# Interface mutations in a minibinder designed against a Mut7-C protein

Target, a Mut7-C RNAse domain-containing protein from Desulfosarcina: MKRNFRFATDATLGKLARHLRTAGFDTCCAPQGAQDDFWHTLDPKRIILTRTRALRLRYKDRNPVFIRENDPWRQFLQVVRELKIVADDLRLFRRCLVCNRKLHDVDRQTVKGRVPDYVWQRHARFRTCDRCRRLYWAGSHPGRMEKRMAAIFSTQPRKRSDDCETT

Starting design, a 63-residue minibinder: MAYYLEGLENFEVYLYNDGSAEVYDKKTKKSEILSYDEFEEFADEHEDEFFFGDYPGTFRLKR

A model of the two together, with the target as the first chain:
């Protein structure tokens, strides 16, 4: 079963939003001082993440996730645990960390001269954000984020996969 | 040619074609030249700044 988690964070959770985008989840971030019109027009399938008790109570019927951790990485782990996110839910290297847009492949030859030569030589694959034009790369060497993600799921409780073997 | 790494709060970072990185610390007013591997380690130690460290970098060309 593929799950497509989508999130909305309050303005205090910008670094958590970046972690969620790194993991491949569509995550919008409320502007500072966002009013009810932002939250009211939010797609009902988006999961609200907040550290603000007032927001939690105002939108209680949306079942917001109340973020208790202070550290952004621990906040991410709290979300993973509470929503039972598994490795198959992740899509690394797929979203712009700044714009939240999907990244698109770019021809490696067109990247030459736009990144340091050493980076171009070490990495076979580049992606770009159509809005901000930032270049992202993931070569043949796993990044530390990919290693940290792998380590998280190596300690998750074992699922009974033999009960749900249908796709 | 130098490539400016965007989005940093406490540092200014320039990457060069040979893979070296010039890291300027805005608080101490000191610069350091790092190899690319040393820069990746530095980035890991400053996860608040480098989009949780290990994701391959983002930057724009700086003139």
């Amino acid at each position: 079963m593929k799950r497509n988690f989508r999130f909305a964070t309050d303005a205090t959770l910008g670094k958590l939003a970046r972690h969620l985008r790194t993991a491949g989840f569509d995550t919008c971030c409320a502007p500072q001082g966002a009013q009810d019109d932002f939250w009211h027009t939010l797609d009902p399938k988006r999961i609200i993440l907040t550290r603000t008790r007032a927001l939690r109570l105002r939108y209680k019927d949306r079942n917001p996730v109340f973020i208790r951790e202070n550290d952004p990485w621990r906040q991410f782990l709290q979300v993973v645990r509470e929503l039972k996110i598994v490795a198959d839910d992740l899509r690394l290297f797929r979203r712009c960390l700044v714009c939240n847009r999907k990244l698109h492949d770019v021809d490696r030859q067109t990247v030459k001269g736009r990144v340091p030569d050493y980076v171009w030589q070490r990495h076979a694959r580049f992606r770009t954000c159509d809005r901000c034009r930032r270049l992202y790369w993931a070569g043949s060497h796993p990044g530390r984020m990919e290693k940290r993600m792998a380590a998280i799921f190596s300690t998750q409780p074992r699922k009974r996969s033999d009960d749900c073997e249908t796709t | 040619m130098a490539y400016y790494l965007e989005g940093l709060e406490n540092f200014e970072v320039y990457l060069y074609n040979d893979g070296s990185a010039e890291v300027y610390d805005k608080k101490t007013k000191k610069s350091e030249i790092l190899s690319y591997d040393e820069f990746e380690e530095f980035a890991d130690e400053h996860e608040d700044e480098f989009f949780f460290g290990d994701y391959p970098g983002t930057f724009r060309l700086k003139r």

The site included an extended target segment from Gly113 to Arg122, a strand around Trp137, helical positions such as Arg18, Arg144 and Met145, and the hydrophobic loop residues Phe93 and Leu97. All structures and binding effects described here were inferred by computation, not observed in experiments. Below, target residues are marked as such, and all others belong to the binder.

## The binder's strands and helix

Versus the starting design, a variant combining Tyr3 to Val, Tyr36 to Leu and Asp54 to Gln was predicted to bind worse. Val3 lacked the tyrosine's hydrogen bonds to the backbone of target Gly113 and Val115, and Leu36 kept target Tyr118 but no longer reached target Val119 or Arg122. In a shifted pose, Gln54 gained hydrogen bonds to the backbone of target Thr22 and Phe93. Losing the tyrosines may have outweighed that gain, and the starting design was retained.

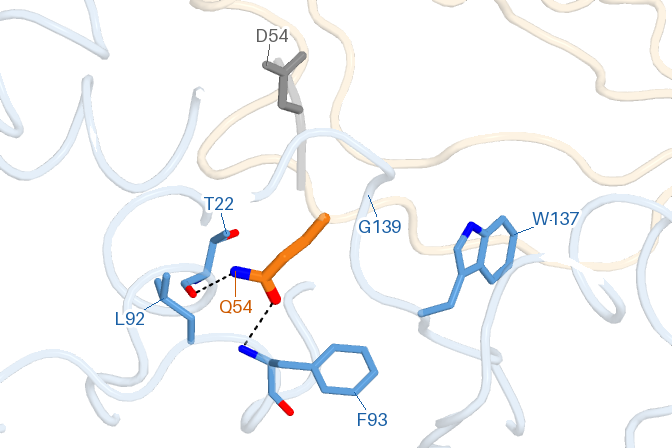
Asp54 to Gln near target Thr22, Leu92 and Phe93, with the old binder laid onto the new pose, the old side chain gray, the new one orange and target residues blue. Dashes in these pictures mark polar contacts in a single prediction; the text follows the consensus of the predictions, so the two can differ.

When Gly7 to Pro, Pro56 to Met and Gly57 to Ile were modeled together, the complex was stabilized. The original residues had made little or no contact. Now Pro7, in a loop, rested against target Arg18, while on the strand Met56 met target Phe93 and Tyr136, and Ile57 met target Trp137. Methionine and isoleucine offer more hydrophobic surface and suit a strand better than proline and glycine, which may have helped. All three mutations were carried forward, their separate contributions unresolved.

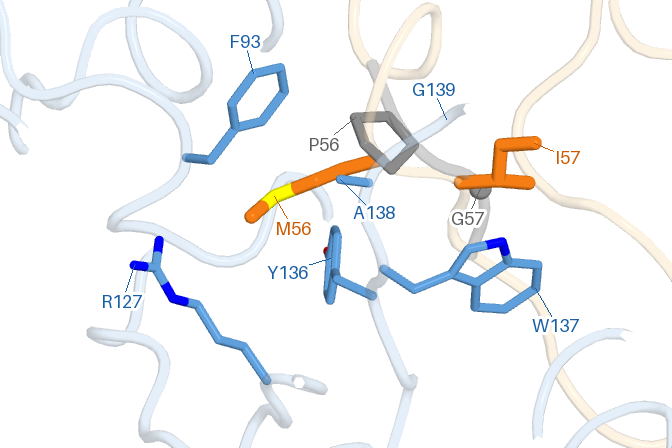
Pro56 to Met and Gly57 to Ile beside target Phe93, Tyr136 and Trp137.

The Tyr36 to Arg variant was computed to bind more weakly than the best design so far. From the helix, tyrosine had lain against target Tyr118 and Val119 and hydrogen-bonded to target Trp137. Arginine kept only the contact with target Tyr118, suggesting that a flexible cation was a poor substitute for the ring on this largely nonpolar patch.

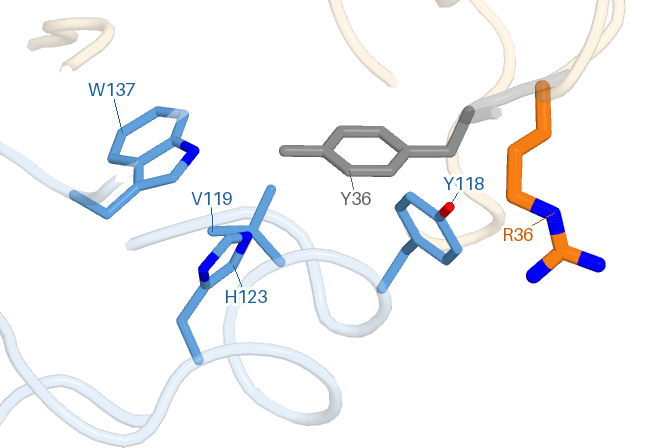
Tyr36 to Arg with target Tyr118, Val119 and Trp137.

With Met56 to Ile, the binder ranked alongside the best design so far in predicted binding. Isoleucine exchanged contacts with target Phe93 and Tyr136 for packing and a backbone hydrogen bond with target Trp137, while Pro7 left target Arg18. The gains and losses apparently balanced, and Met56 stayed.

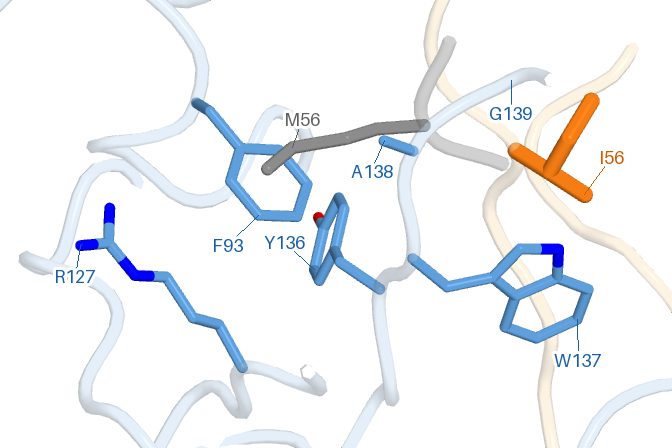
Met56 to Ile near target Phe93, Tyr136 and Trp137.

## Around target Pro116 and Tyr118

For Tyr36 to Leu alone, predicted affinity worsened relative to the best design so far. Like arginine, leucine touched target Tyr118 but lost target Val119 and the hydrogen bond to target Trp137. Hydrophobicity therefore seemed insufficient without the reach and hydroxyl of tyrosine.

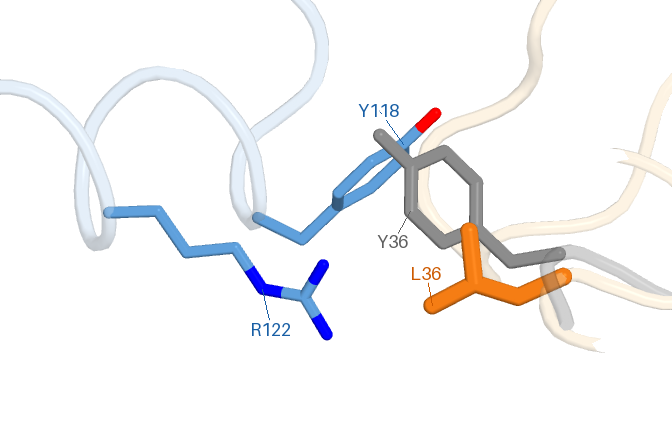
Tyr36 to Leu beside target Tyr118 and Arg122, with the old binder superimposed on the new pose.

Against the best design so far, Asn17 to Gly was predicted to bind worse. This loop position kept its main-chain hydrogen bond with target Tyr118 but no longer packed against target Asp117 or bonded to its backbone. The asparagine amide probably helped anchor the loop, and glycine may also have made it more flexible.

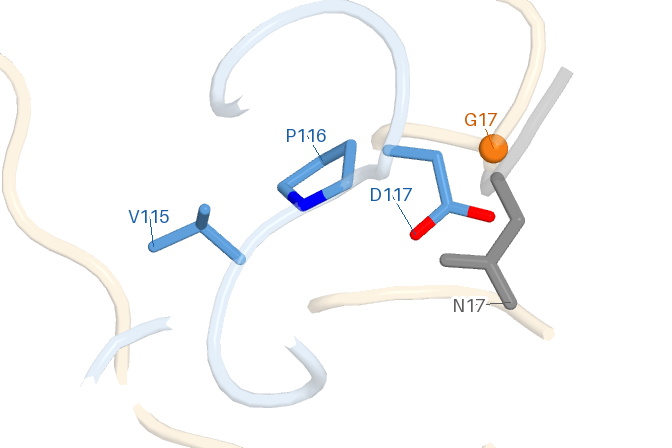
Asn17 to Gly with target Val115, Pro116 and Asp117.

When Leu15 to Asp was modeled, the complex was strongly destabilized relative to the best design so far. Leucine had extended from a strand onto target Pro116 and Trp137. Aspartate stayed by target Pro116 and hydrogen-bonded to target Tyr118 but left the tryptophan, to which Tyr36 also lost its hydrogen bond. The cost of desolvating a carboxylate among these rings probably exceeded the value of the new bond.

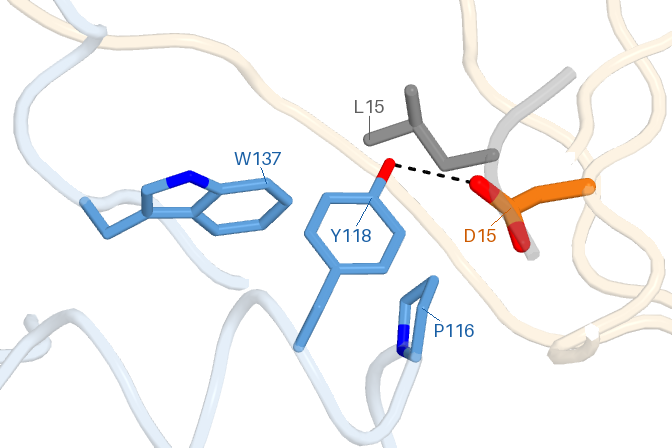
Leu15 to Asp among target Pro116, Tyr118 and Trp137.

## The target's Trp137 strand and nearby helices

The Asp54 to Ile variant was computed to bind much more strongly than the best design so far. Aspartate had only grazed target Gly139 and Arg144, whereas isoleucine settled against target Phe93 and Ala138, a nonpolar surface that plausibly suited a branched, strand-favoring side chain. The pose shifted: Leu5 reached target Trp137, Leu8 reached target Lys15, and Glu6 formed a salt bridge with target Arg18, although Pro7 and Asp44 gave up contacts. Ile54 was carried forward.

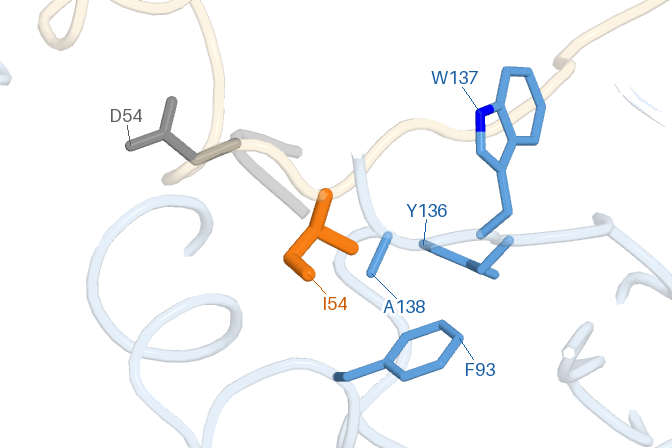
Asp54 to Ile near target Phe93 and Ala138, with the old binder laid onto the new pose.

With Tyr3 to Lys, Tyr36 to Phe and Glu40 to Leu, predicted binding fell far below that of the best design so far. Each mutation removed hydrogen bonds: from position 3 to the backbone of target Gly113 and Val115, from position 36 to target His123 and Trp137, and from helix position 40 to target Ser140 and His141. Leu40 found no lasting contact in exchange. These polar losses likely mattered, but their shares could not be separated.

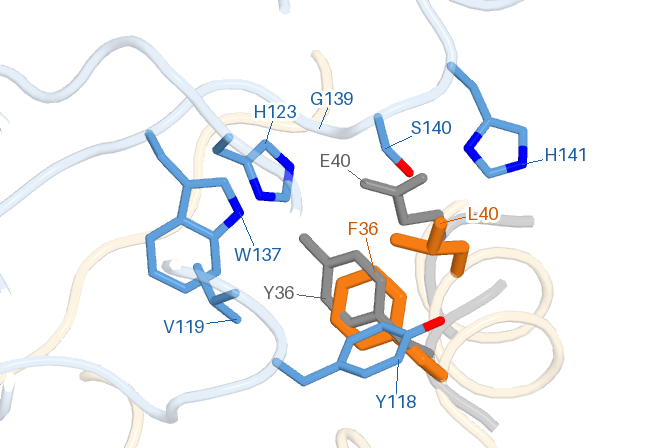
Tyr36 to Phe and Glu40 to Leu with target His123, Trp137, Ser140 and His141.

For Leu8 to Ala, expected affinity dropped below that of the best design so far. The loop leucine had rested on target Lys15, Arg18 and His19, while alanine made no stable contact. Even basic residues offer nonpolar surface along their side chains, and alanine was presumably too short to use it.

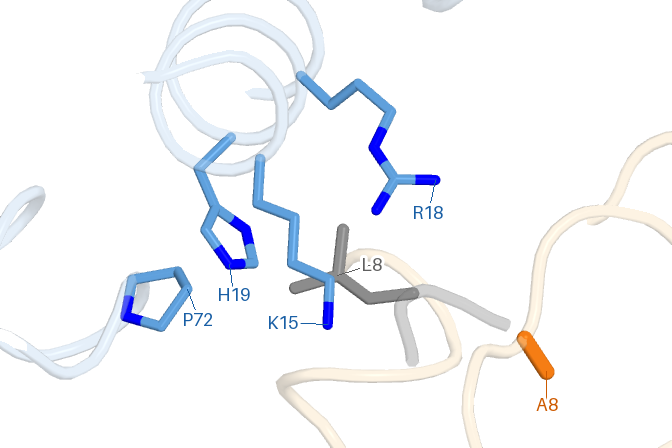
Leu8 to Ala facing target Lys15, Arg18 and His19.

Versus the best design so far, Glu45 to Ile was predicted to bind about equally well. This helix position appeared peripheral, since glutamate only brushed target Arg148 and isoleucine had no persistent partner. Glu40 gained a salt bridge with target Arg122 without evident benefit, and Glu45 was kept.

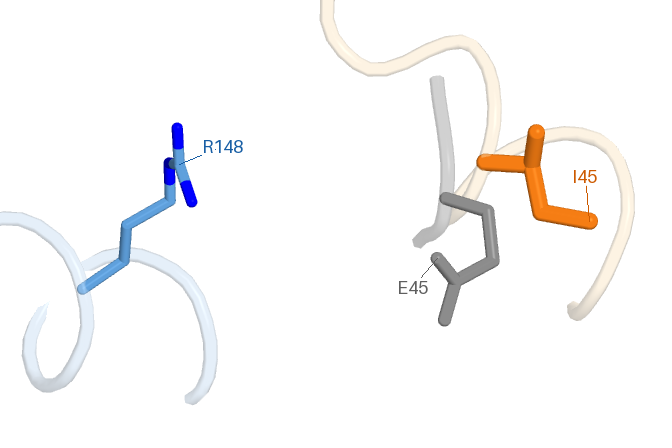
Glu45 to Ile near target Arg148.

When Glu47 to Pro, Tyr55 to Pro and Ile57 to His were modeled in the best design so far, the complex was greatly destabilized. Loop position 47 lost its packing on target Trp73 and its salt bridge with target Arg148. Tyr55 and Ile57 had paired, backbone to backbone, with target Trp137 and Leu135 respectively, and both had packed against the tryptophan; these interactions disappeared. Proline lacks the amide hydrogen used in strand pairing, so Pro55 was a plausible contributor, though it was not tested alone.

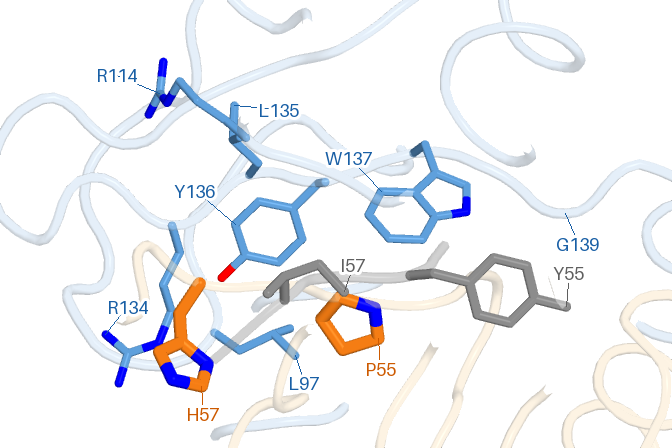
Ile57 to His and Tyr55 to Pro along target Leu135, Tyr136 and Trp137.

The variant with Asp18 to Tyr, Tyr36 to Phe and Gly53 to Tyr was computed to bind far more weakly than the best design so far. Loop position 18 made little contact before and none steadily after. Phe36 preserved the ring's packing but lost the hydrogen bonds to target His123 and Trp137. Tyr53, also in a loop, kept the backbone bond to target Gly139 and added contacts with target Arg144 and Met145. The missing hydroxyl or strain from replacing glycine could have been responsible.

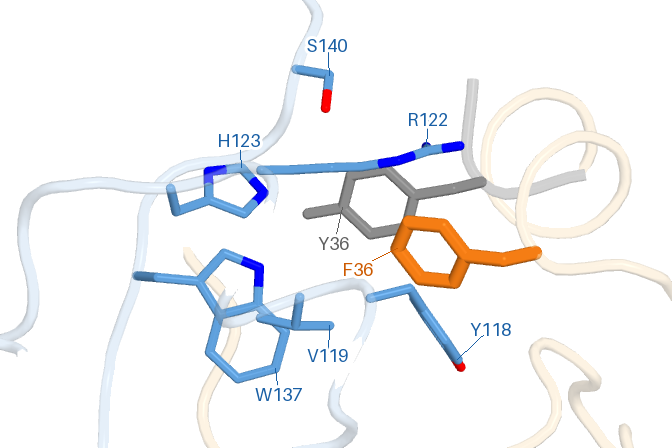
Tyr36 to Phe among target Tyr118, Arg122, His123 and Trp137.

## The pocket at target Leu92 and the segment at target Gly113

With Phe52 to Leu, the binder ranked above the best design so far in predicted binding. The smaller loop residue kept target Thr22, Leu92 and Met145 but gave up target Trp73, Phe76, Met149 and Phe153, while Ile54 gained target Leu92. The contacts alone did not explain the improvement, although leucine may have fitted with less strain. Leu52 was carried forward.

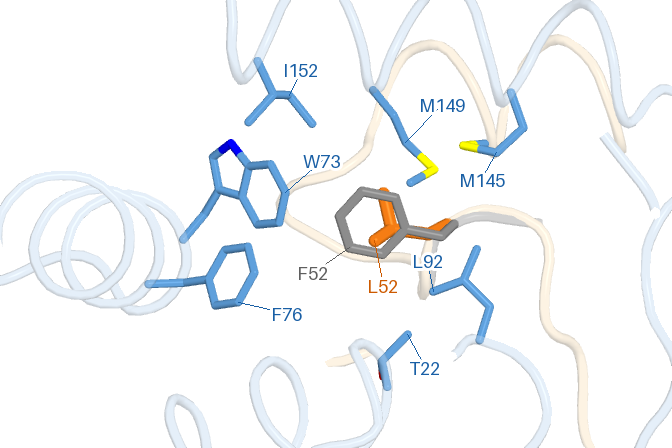
Phe52 to Leu with target Thr22, Trp73, Leu92 and Met145.

For Tyr3 to Ile, predicted affinity worsened sharply from that of the best design so far. Isoleucine still lay against target Val115 and Pro116, but lost target Arg114 and the hydrogen bonds to the backbone of target Gly113 and Val115. Valine and lysine had lost the same interactions, and this single mutation supported the inference that packing alone was inadequate at this strand position.

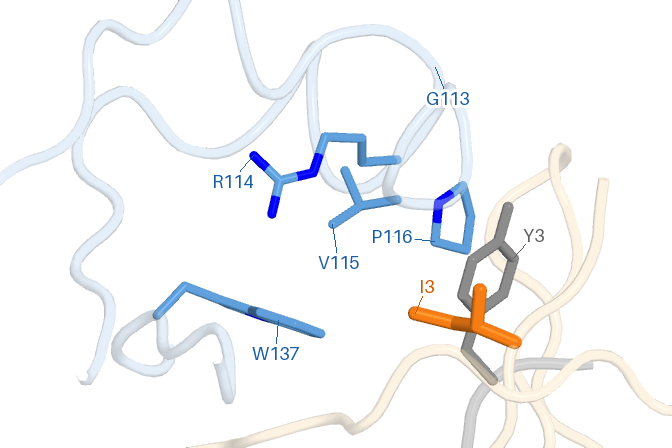
Tyr3 to Ile beside target Gly113, Arg114, Val115 and Pro116.

## Target Arg18, Arg134 and their neighbors

Compared with the best design so far, Met56 to Glu was predicted to bind much worse. Methionine had covered target Val98, Arg134 and Tyr136. Glutamate formed a salt bridge with target Arg134 and a hydrogen bond to target Tyr136 but left the valine, and Leu5 and Leu8 also lost contacts. Given the earlier tolerance of isoleucine, the position seemed to favor a nonpolar side chain despite the nearby positive charge.

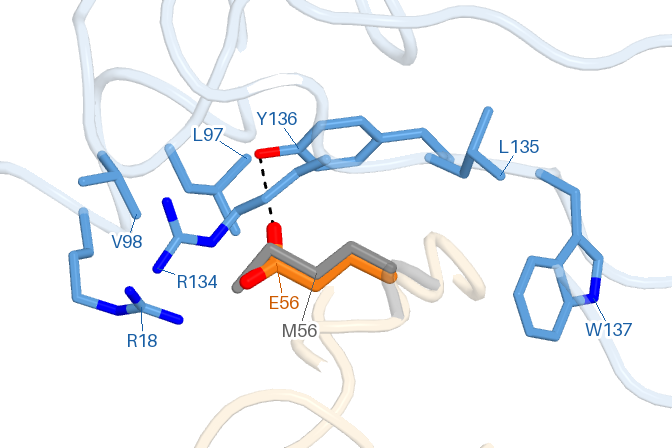
Met56 to Glu near target Val98, Arg134 and Tyr136.

When Leu8 to Pro was modeled in the best design so far, the complex was severely destabilized. Packing against target Lys15, Arg18, His19 and Pro72 vanished, and Glu6 switched its salt bridge from target Arg18 to target Arg134. Like alanine, proline lacked leucine's reach, and its constrained backbone may also have reshaped the loop.

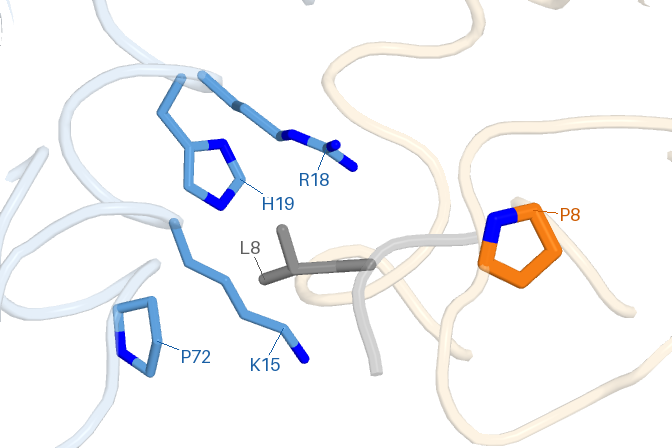
Leu8 to Pro facing target Lys15, Arg18, His19 and Pro72.

The loop variant combining Asp48 to Ser, Glu49 to Asp and Phe51 to Tyr was computed to bind much more weakly than the best design so far. Ser48 lost the packing against target Trp73, and position 49 remained without a stable partner. Tyr51 kept target Leu97 but traded target His19 and Thr22 for packing and a hydrogen bond with target Arg18, which Leu8 no longer touched. The added hydroxyl may have disturbed this region, although no variant isolated it.

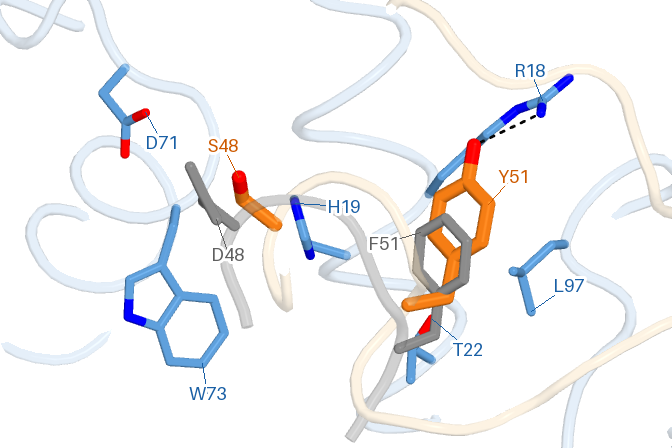
Phe51 to Tyr and Asp48 to Ser with target Arg18, His19, Trp73 and Leu97.

With Asp37 to Met, Phe50 to Tyr and Ile57 to Lys, the binder ranked far below the best design so far in predicted binding. On the helix, Met37 replaced a salt bridge to target Arg122 with packing against target Ser140, while loop position 50 stayed marginal. Lys57 lost both the backbone pairing with target Leu135 and the contact with target Trp137, and the pose shifted. The losses at either 37 or 57 could have contributed, and the variant was not kept.

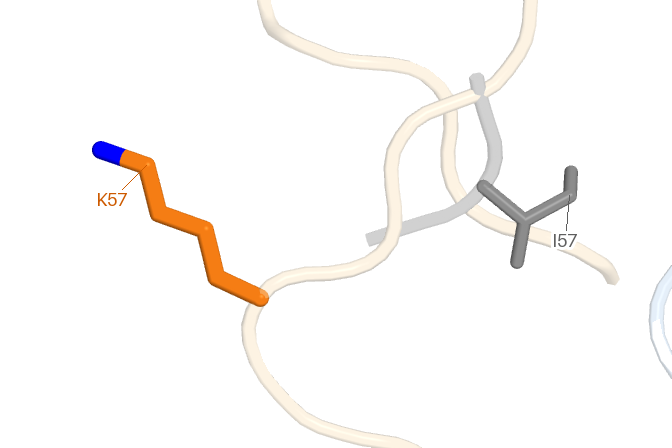
Ile57 to Lys, with the old binder laid onto the new pose and no target residue near enough to be drawn.

## The whole interface

The best design overall carried Gly7 to Pro, Phe52 to Leu, Asp54 to Ile, Pro56 to Met and Gly57 to Ile. It was predicted to bind far better than the starting design, and its interface was modeled with confidence.

Final sequence: MAYYLEPLENFEVYLYNDGSAEVYDKKTKKSEILSYDEFEEFADEHEDEFFLGIYMITFRLKR

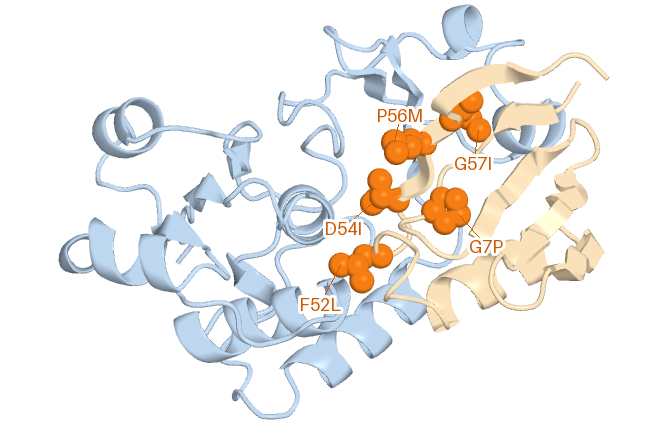
The final complex, with the target pale blue, the binder pale orange and side chains that differ from the start as orange spheres.

The predictions favored a binder whose backbone at Gly53, Tyr55 and Ile57 paired with target Gly139, Trp137 and Leu135, supported by nonpolar side chains. Isoleucine at 54 gave the clearest single gain, leucine was preferred to phenylalanine at 52, and position 56 accepted methionine or, in an earlier pose, isoleucine. Around this strand, the models favored Leu8 against the target's basic helix, Leu15 on target Pro116 and Trp137, and side chains that both packed and hydrogen-bonded at Tyr3, Asn17 and Tyr36. Asp37, Glu40 and Glu47 supplied polar contacts and Phe51 added packing, though these were changed only in combinations.

The predictions disfavored a carboxylate at 15 or 56, even when it made new polar bonds, as well as shorter side chains at 8 or 17 and every tested replacement of Tyr3 or Tyr36. Combinations that placed proline at 55, or histidine or lysine at 57, lost strand pairing and were also predicted to bind much more weakly.